Client: How does a nanobody grip a mostly helical surface that mixes aromatic rings, small side chains and charges of both signs? The target is a DUF4248 domain-containing protein from unclassified Bacteroides, possibly just one domain of it.

Target: MHQTLTPRSYGVKELASIYFPNIAPASASIRLKRWIRTTPALLTALAETNYRLSSRILTPRQVEIICTEFGQP

Starting nanobody: QVQLQESGGGLVQAGGSLRLSCAASGNTVSNYIMGWYRQAPGKEREFVASILRSGYIVYADSVKGRFTISRDNAKNTVYLQMNSLKPEDTAVYYCAVEDVRSIRGGERYTYWGQGTQVTVSS

The two are predicted to dock like this:
Amino acid sequence: MHQTLTPRSYGVKELASIYFPNIAPASASIRLKRWIRTTPALLTALAETNYRLSSRILTPRQVEIICTEFGQP
Amino acid sequence: QVQLQESGGGLVQAGGSLRLSCAASGNTVSNYIMGWYRQAPGKEREFVASILRSGYIVYADSVKGRFTISRDNAKNTVYLQMNSLKPEDTAVYYCAVEDVRSIRGGERYTYWGQGTQVTVSS
Repeated sequence: MHQTLTPRSYGVKELASIYFPNIAPASASIRLKRWIRTTPALLTALAETNYRLSSRILTPRQVEIICTEFGQP
Repeated sequence: QVQLQESGGGLVQAGGSLRLSCAASGNTVSNYIMGWYRQAPGKEREFVASILRSGYIVYADSVKGRFTISRDNAKNTVYLQMNSLKPEDTAVYYCAVEDVRSIRGGERYTYWGQGTQVTVSS
């Protein structure tokens, strides 16, 4: 997918599956969370929006932050 | 790849200030997450401050209000202004850049400087 994501809320598993469409959604979610966890600056920025690694739903703002740093899926 | 050179470390009395610099070669610093980390003897390397690719700035709680990170894209350099230094800030400070722009390919690169010693005497 080459288009910018629709600005809305996404499930973590939902967003991860867009980034990693060729693996199971649970595995995609684990990978996306690993990338966030191992990027301390991003994790800190997300935490200021009340994101936690246990979060299952991302606000539109959190999605914007993630996609700005990691690039569009 | 990216090569990083830190400078500005040294010995300073508590309450003093230091300014660290990290000059990057190879690529434009605005393409990366640029940051500072530190490691005290016997402790794990910890996050200090960073500028995200968006320009958003984040600090560790322990340094908020005392440290200021900035970036000069023309000089391809990131700075850490450290004010009101405490003995607990004593550590080797490392500059790091992270290329996280496209995770779809599975590629992740982190480049580290050699470190610069900061010693804060009481």

Consultant: It has to cover the nonpolar patches while giving nearby polar groups suitable partners. All structures here are models, and the effects on binding are predicted from them, not measured. Numbering runs sequentially along each chain, without an antibody scheme.

Initially, the binder's CDR2 lies against target Ala41, Ala45 and Glu69. Its CDR3 meets target Tyr19, Phe20, Trp35 and Phe70, and its framework rests on target Pro40.

Client: With that design as the baseline, what about Ser54 to Thr with Ser102 to Gly?

Consultant: Predicted binding is much weaker. In the baseline, CDR2's Ser54 hydrogen-bonds to target Glu69, and CDR3's Ser102 makes a backbone hydrogen bond with target Phe70. The variant has no reliable pose, and neither change can be blamed individually.

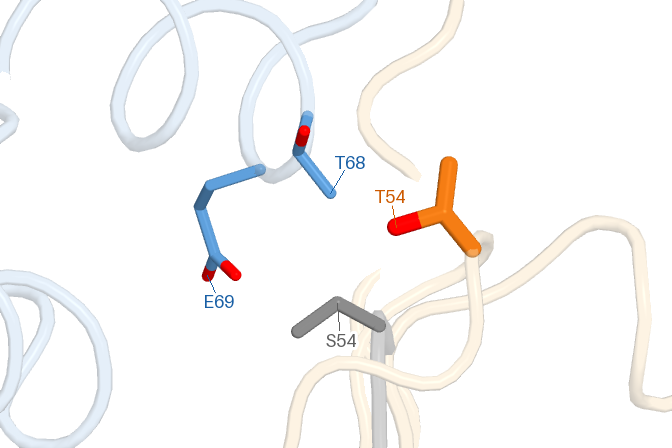
Ser54 to Thr near target Thr68 and Glu69, with the old side chain in gray, the new in orange and target residues in blue. Only one of the repeated predictions is pictured each time, with dashes for its possible hydrogen bonds; a bond that most other predictions lack is treated as absent in the text.

Client: And Arg104 to Met, in CDR3?

Consultant: The modelled interaction gets weaker. Arginine lies against target Pro73 and hydrogen-bonds to its backbone, which methionine's side chain cannot do. Met104 settles on target Trp35 instead, while binder Val100 loses Trp35 and binder Ile103 loses target Tyr19 and Phe20. That disturbed packing may be the cost.

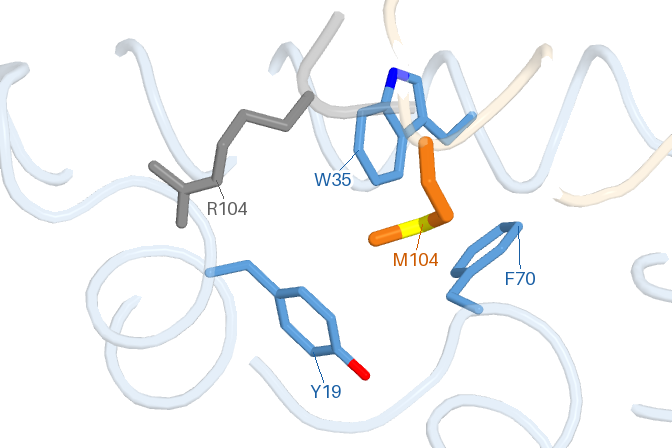
Arg104 to Met with target Tyr19, Trp35 and Phe70, the old binder overlaid on the new pose.

Client: Arg104 to Phe, together with Gly106 to Ser?

Consultant: This pair weakens predicted binding. Phenylalanine cannot supply arginine's hydrogen bond, and serine restricts the loop where glycine only grazes target Trp35. Without a dependable pose, either explanation is tentative.

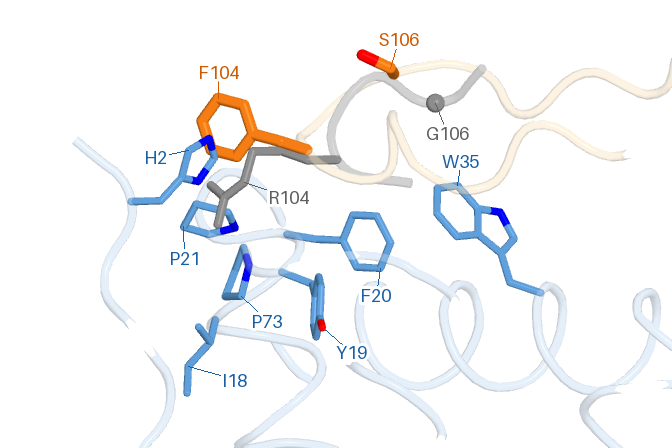
Arg104 to Phe and Gly106 to Ser, with target Tyr19, Phe20, Trp35 and Pro73.

Client: What does Arg104 to Trp do?

Consultant: Predicted binding is weaker. The complex cannot be placed with confidence, so I can only suggest that a broad, rigid ring fits poorly where a flexible chain reaches target Pro73.

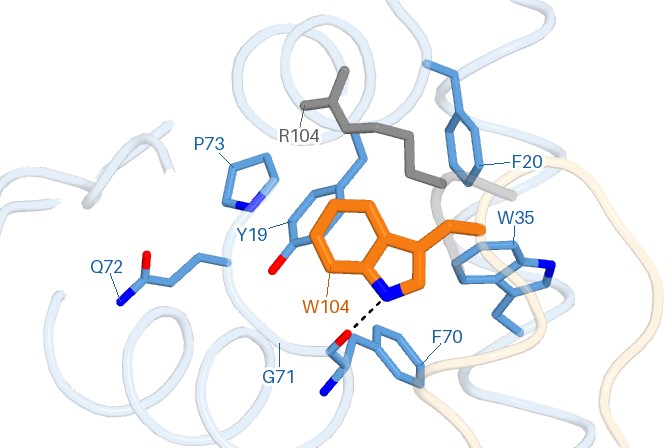
Arg104 to Trp among target Tyr19, Phe20, Trp35 and Pro73.

Client: How about Arg53 to Pro, in CDR2?

Consultant: The modelled interaction weakens, and the pose is uncertain. Arg53 hydrogen-bonds to the backbone of target Thr68 and Glu69, and its own backbone also bonds to Glu69. Proline has neither the long donor side chain nor a backbone NH, so it probably cannot sustain this network.

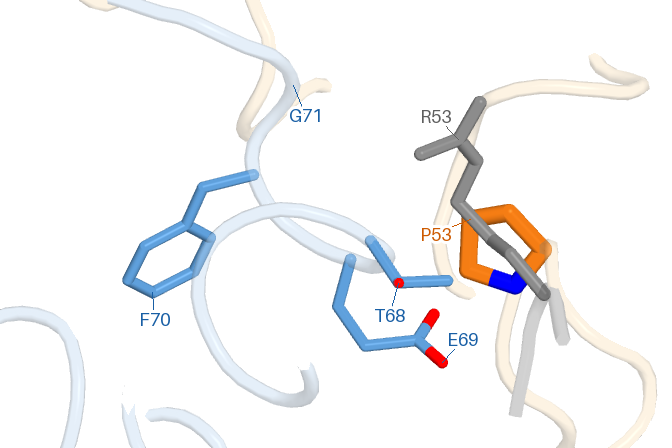
Arg53 to Pro beside target Thr68 and Glu69.

Client: Tyr56 to Glu, in the same loop?

Consultant: Predicted binding is stronger. Tyrosine rests on target Ala45 and hydrogen-bonds to target Glu48, whereas glutamate forms a salt bridge with target Arg61. That pairing appears to outweigh both the like charge of nearby Glu48 and the loss of one bond from binder Ser54 to target Glu69. Binder Phe47 also gains contact with target Thr44. This becomes the baseline.

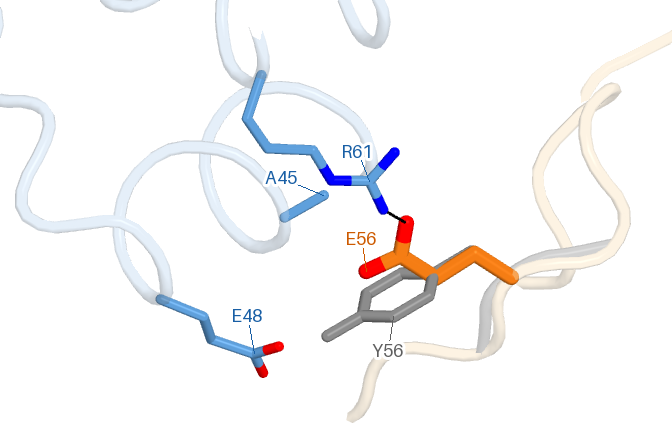
Tyr56 to Glu with target Ala45, Glu48 and Arg61.

Client: What happens with Arg108 to Gly, in CDR3?

Consultant: The modelled interaction gets weaker. Arg108 lies against target Trp35 and Thr38 and hydrogen-bonds to Thr38 and Thr39, while glycine merely brushes Thr38. Binder Glu98 gains packing on target Thr39 and Pro40, but binder Tyr37 and Phe47 both lose Pro40.

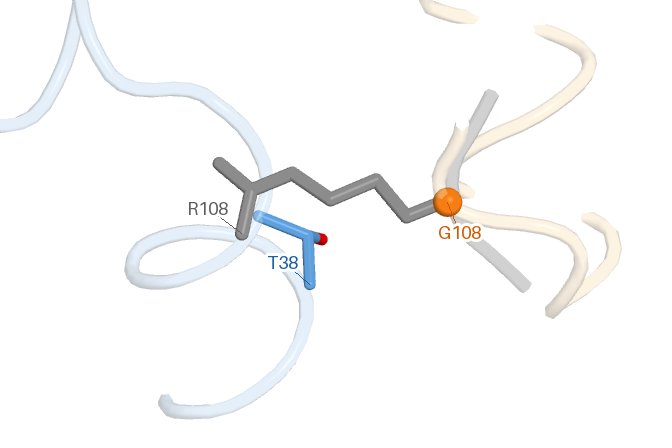
Arg108 to Gly near target Thr38, the old binder overlaid on the new pose.

Client: And Arg108 to Asn?

Consultant: Here too, predicted binding is weaker. Asparagine can form hydrogen bonds, yet it only skims target Trp35, Thr38 and Thr39. Together with the glycine result, this suggests that the position needs reach as well as polarity.

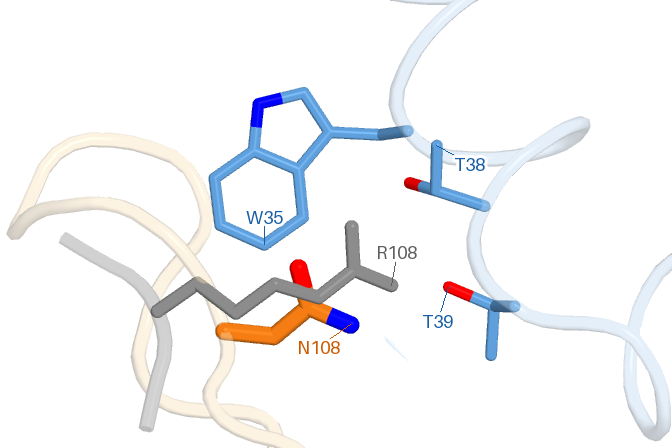
Arg108 to Asn facing target Trp35, Thr38 and Thr39.

Client: What about Arg104 to Tyr?

Consultant: It weakens the modelled interaction. In the current baseline, Arg104 hydrogen-bonds to the backbone of target Ile18. Tyrosine finds no lasting partner, and neighbouring Ile103 loses target Phe20, so the ring seems to unsettle the loop without adding anything.

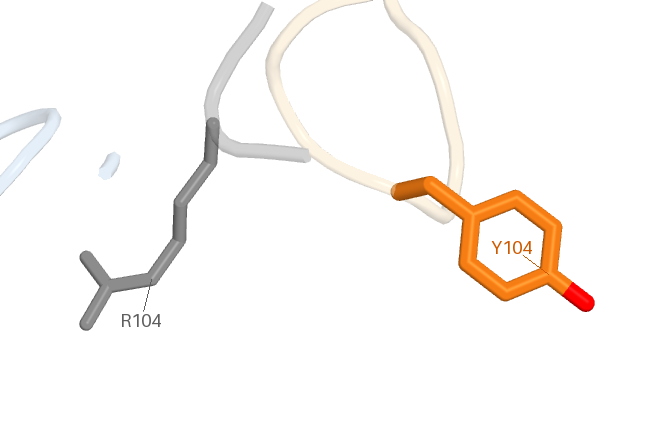
Arg104 to Tyr, the old binder overlaid on the new pose, with no target residue close enough to draw.

Client: Leu52 to Tyr with Val58 to Glu, both in CDR2?

Consultant: Predicted binding is far weaker, with no trustworthy pose. Leu52 packs against target Ala41 and Glu69, and Val58 covers target Ala41, Thr44 and Ala45. Added bulk or a charge on this largely nonpolar patch could each be responsible.

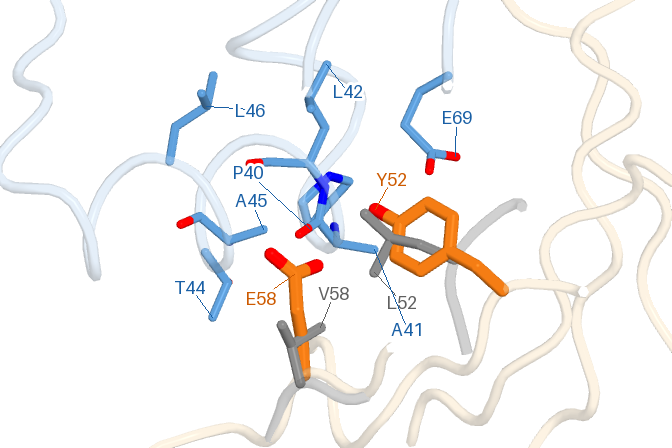
Leu52 to Tyr and Val58 to Glu near target Ala41, Thr44, Ala45 and Glu69, the variant overlaid on the earlier pose.

Client: And Leu52 to Phe alone?

Consultant: The modelled interaction gets much weaker. The pose is again unresolved, but phenylalanine is hydrophobic like leucine, so shape is the likelier problem. The space between target Ala41 and Glu69 may not admit a ring.

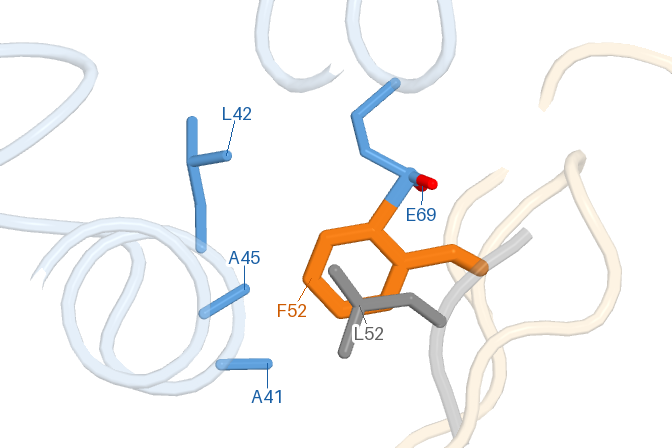
Leu52 to Phe with target Ala41, Leu42, Ala45 and Glu69.

Client: What about Ser102 to Gly combined with Arg104 to Met?

Consultant: Predicted binding gets stronger, and this is the new baseline. Position 102 only grazes target Trp35 before and after. Position 104 trades its hydrogen bond to target Ile18 for packing on target His2, Tyr19 and Pro73.

Each change appeared earlier in a variant with weaker predicted binding, so context matters. Glycine may let the loop position methionine better, but Glu56 is also present now, and their contributions are not separated.

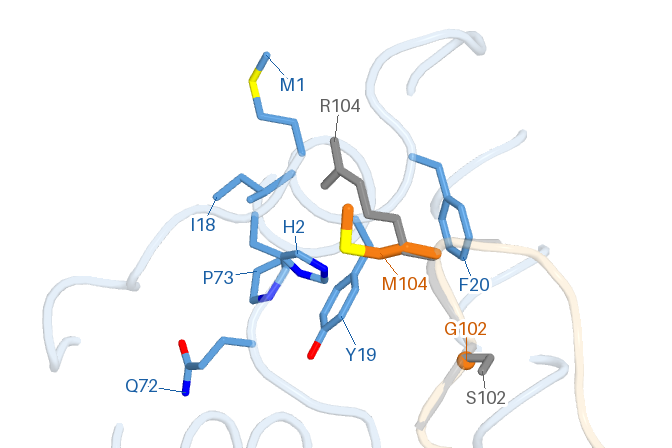
Ser102 to Gly and Arg104 to Met, with target His2, Ile18, Tyr19 and Pro73.

Client: Ile33 to Val, in CDR1, with Ser54 to Asn?

Consultant: The modelled interaction is far weaker and has no reliable geometry. Ile33 lightly touches target Thr39, Ala41 and Glu69, while Ser54's backbone bonds to Glu69. Both variants that enlarge Ser54 fare badly, which hints at limited room, but each carries a second change.

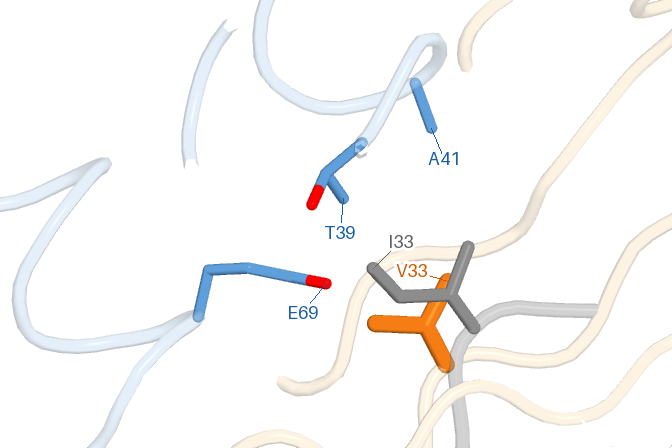
Ile33 to Val near target Thr39, Ala41 and Glu69.

Client: Ile57 to Ala, in CDR2?

Consultant: Predicted binding is essentially unchanged. Neither side chain keeps contact with the target, and binder Met104's loss of target His2 seems to matter little. The baseline keeps Ile57.

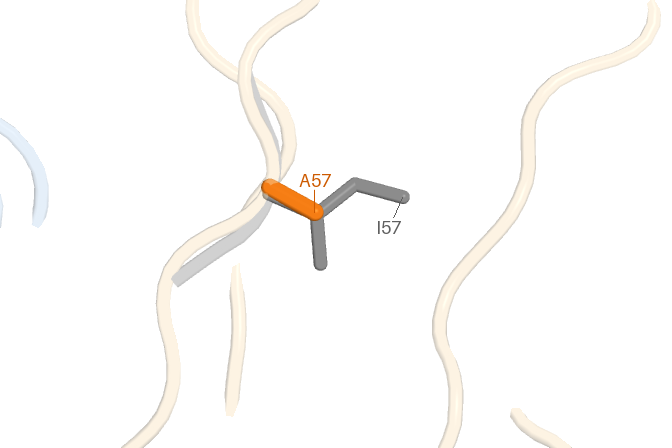
Ile57 to Ala, with no target residue close enough to draw.

Client: Leu52 to Phe together with Arg53 to Gly?

Consultant: Predicted binding is much weaker, and no convincing pose emerges. Glycine removes the side chain that bonds to the backbone of target Thr68 and Glu69. However, Phe52 alone already causes a large predicted loss, so glycine's share is unknown.

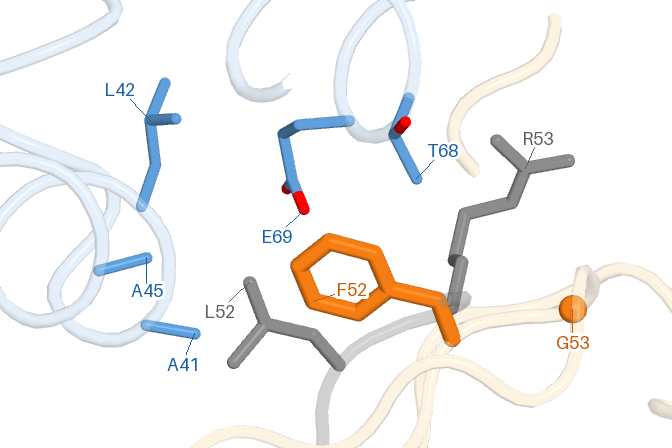
Leu52 to Phe and Arg53 to Gly, with target Ala41, Thr68 and Glu69.

Client: What of Gly105 to Asn, in CDR3?

Consultant: The modelled interaction gets stronger, so Asn105 joins the baseline. Neither residue holds a contact with the target. Elsewhere, binder Ser50 gains target Ala41 and binder Met104 loses target His2, which hardly explains the result. An effect on loop shape is possible.

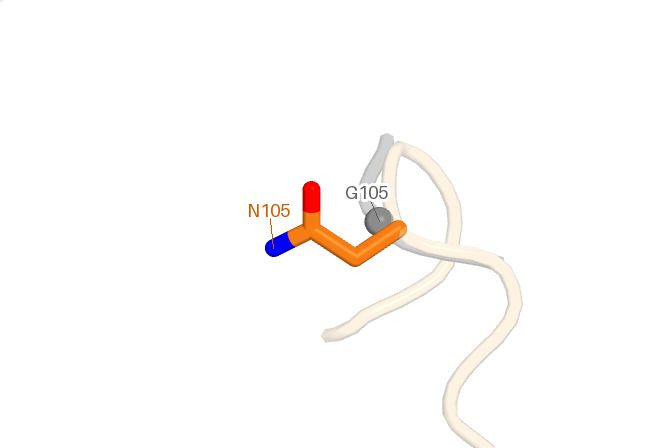
Gly105 to Asn, with no target residue close enough to draw.

Client: Ile103 to Pro with Met104 to Phe?

Consultant: Together they weaken predicted binding. Ile103 nestles among target Tyr19, Phe20, Trp35 and Phe70, but proline retains only Trp35. Phe104 gives up methionine's packing on target Tyr19 and Pro73 and just brushes target Gln72. The lost hydrophobic contact probably matters, though it cannot be divided between the changes.

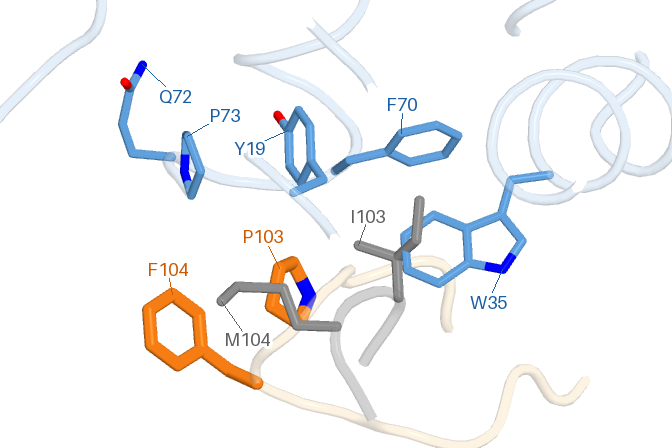
Ile103 to Pro and Met104 to Phe with target Tyr19, Trp35, Phe70 and Gln72, the old binder overlaid on the new pose.

Client: And Glu98 to Asp, in CDR3?

Consultant: The modelled interaction stays about the same. Glutamate only skims target Thr38, Thr39 and Pro40, and the shorter aspartate skims Thr39 alone, so little seems to be at stake. Binder Met104 also loses target Tyr19. The baseline keeps Glu98.

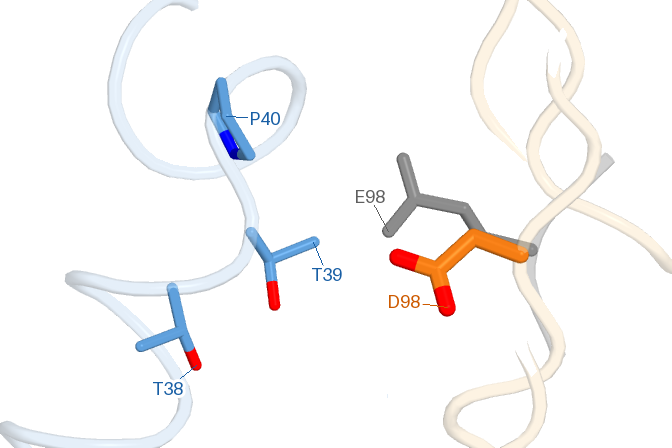
Glu98 to Asp near target Thr38, Thr39 and Pro40.

Client: Which design comes out best overall?

Consultant: The one carrying Tyr56 to Glu, Ser102 to Gly, Arg104 to Met and Gly105 to Asn. Its predicted binding is far stronger than the starting nanobody's, and its interface is modelled with confidence.

Final nanobody: QVQLQESGGGLVQAGGSLRLSCAASGNTVSNYIMGWYRQAPGKEREFVASILRSGEIVYADSVKGRFTISRDNAKNTVYLQMNSLKPEDTAVYYCAVEDVRGIMNGERYTYWGQGTQVTVSS

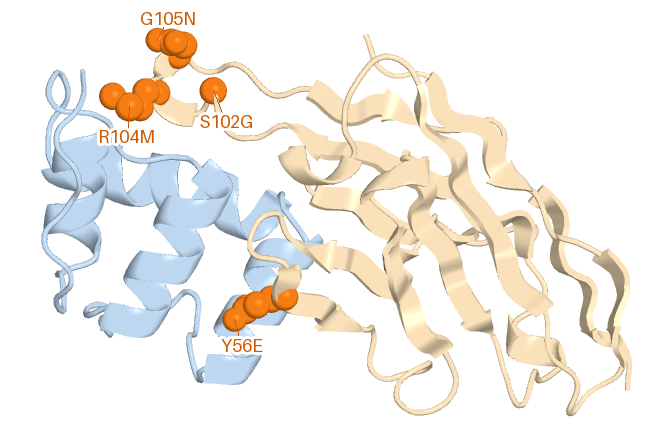
The final complex, with the target in pale blue, the binder in pale orange and the changed side chains as orange spheres.

Client: So what does this target want from a binder?

Consultant: The predictions favor aliphatic side chains on its aromatic patch. Binder Ile103 and Val100 cover target Trp35 and Phe70, with Ile103 also reaching Tyr19 and Phe20. Binder Met104 adds target Tyr19 and Pro73, though it is favored only in the company of Gly102 and Glu56. Around target Ala41, the models keep binder Leu52 and Val58, supported by Phe47 and Ser50.

The polar edges favor long hydrogen-bond donors: binder Arg53 for the backbone of target Thr68 and Glu69, and binder Arg108 for target Thr38 and Thr39. Charges pair up too, binder Glu56 with target Arg61 and binder Lys64 with target Glu48.

In the binder, the predictions argue against rings at 52 or 104, proline at 53 and short side chains at 108. Enlarging Ser54 or putting proline at 103 also looks risky, although those changes appear only in combinations.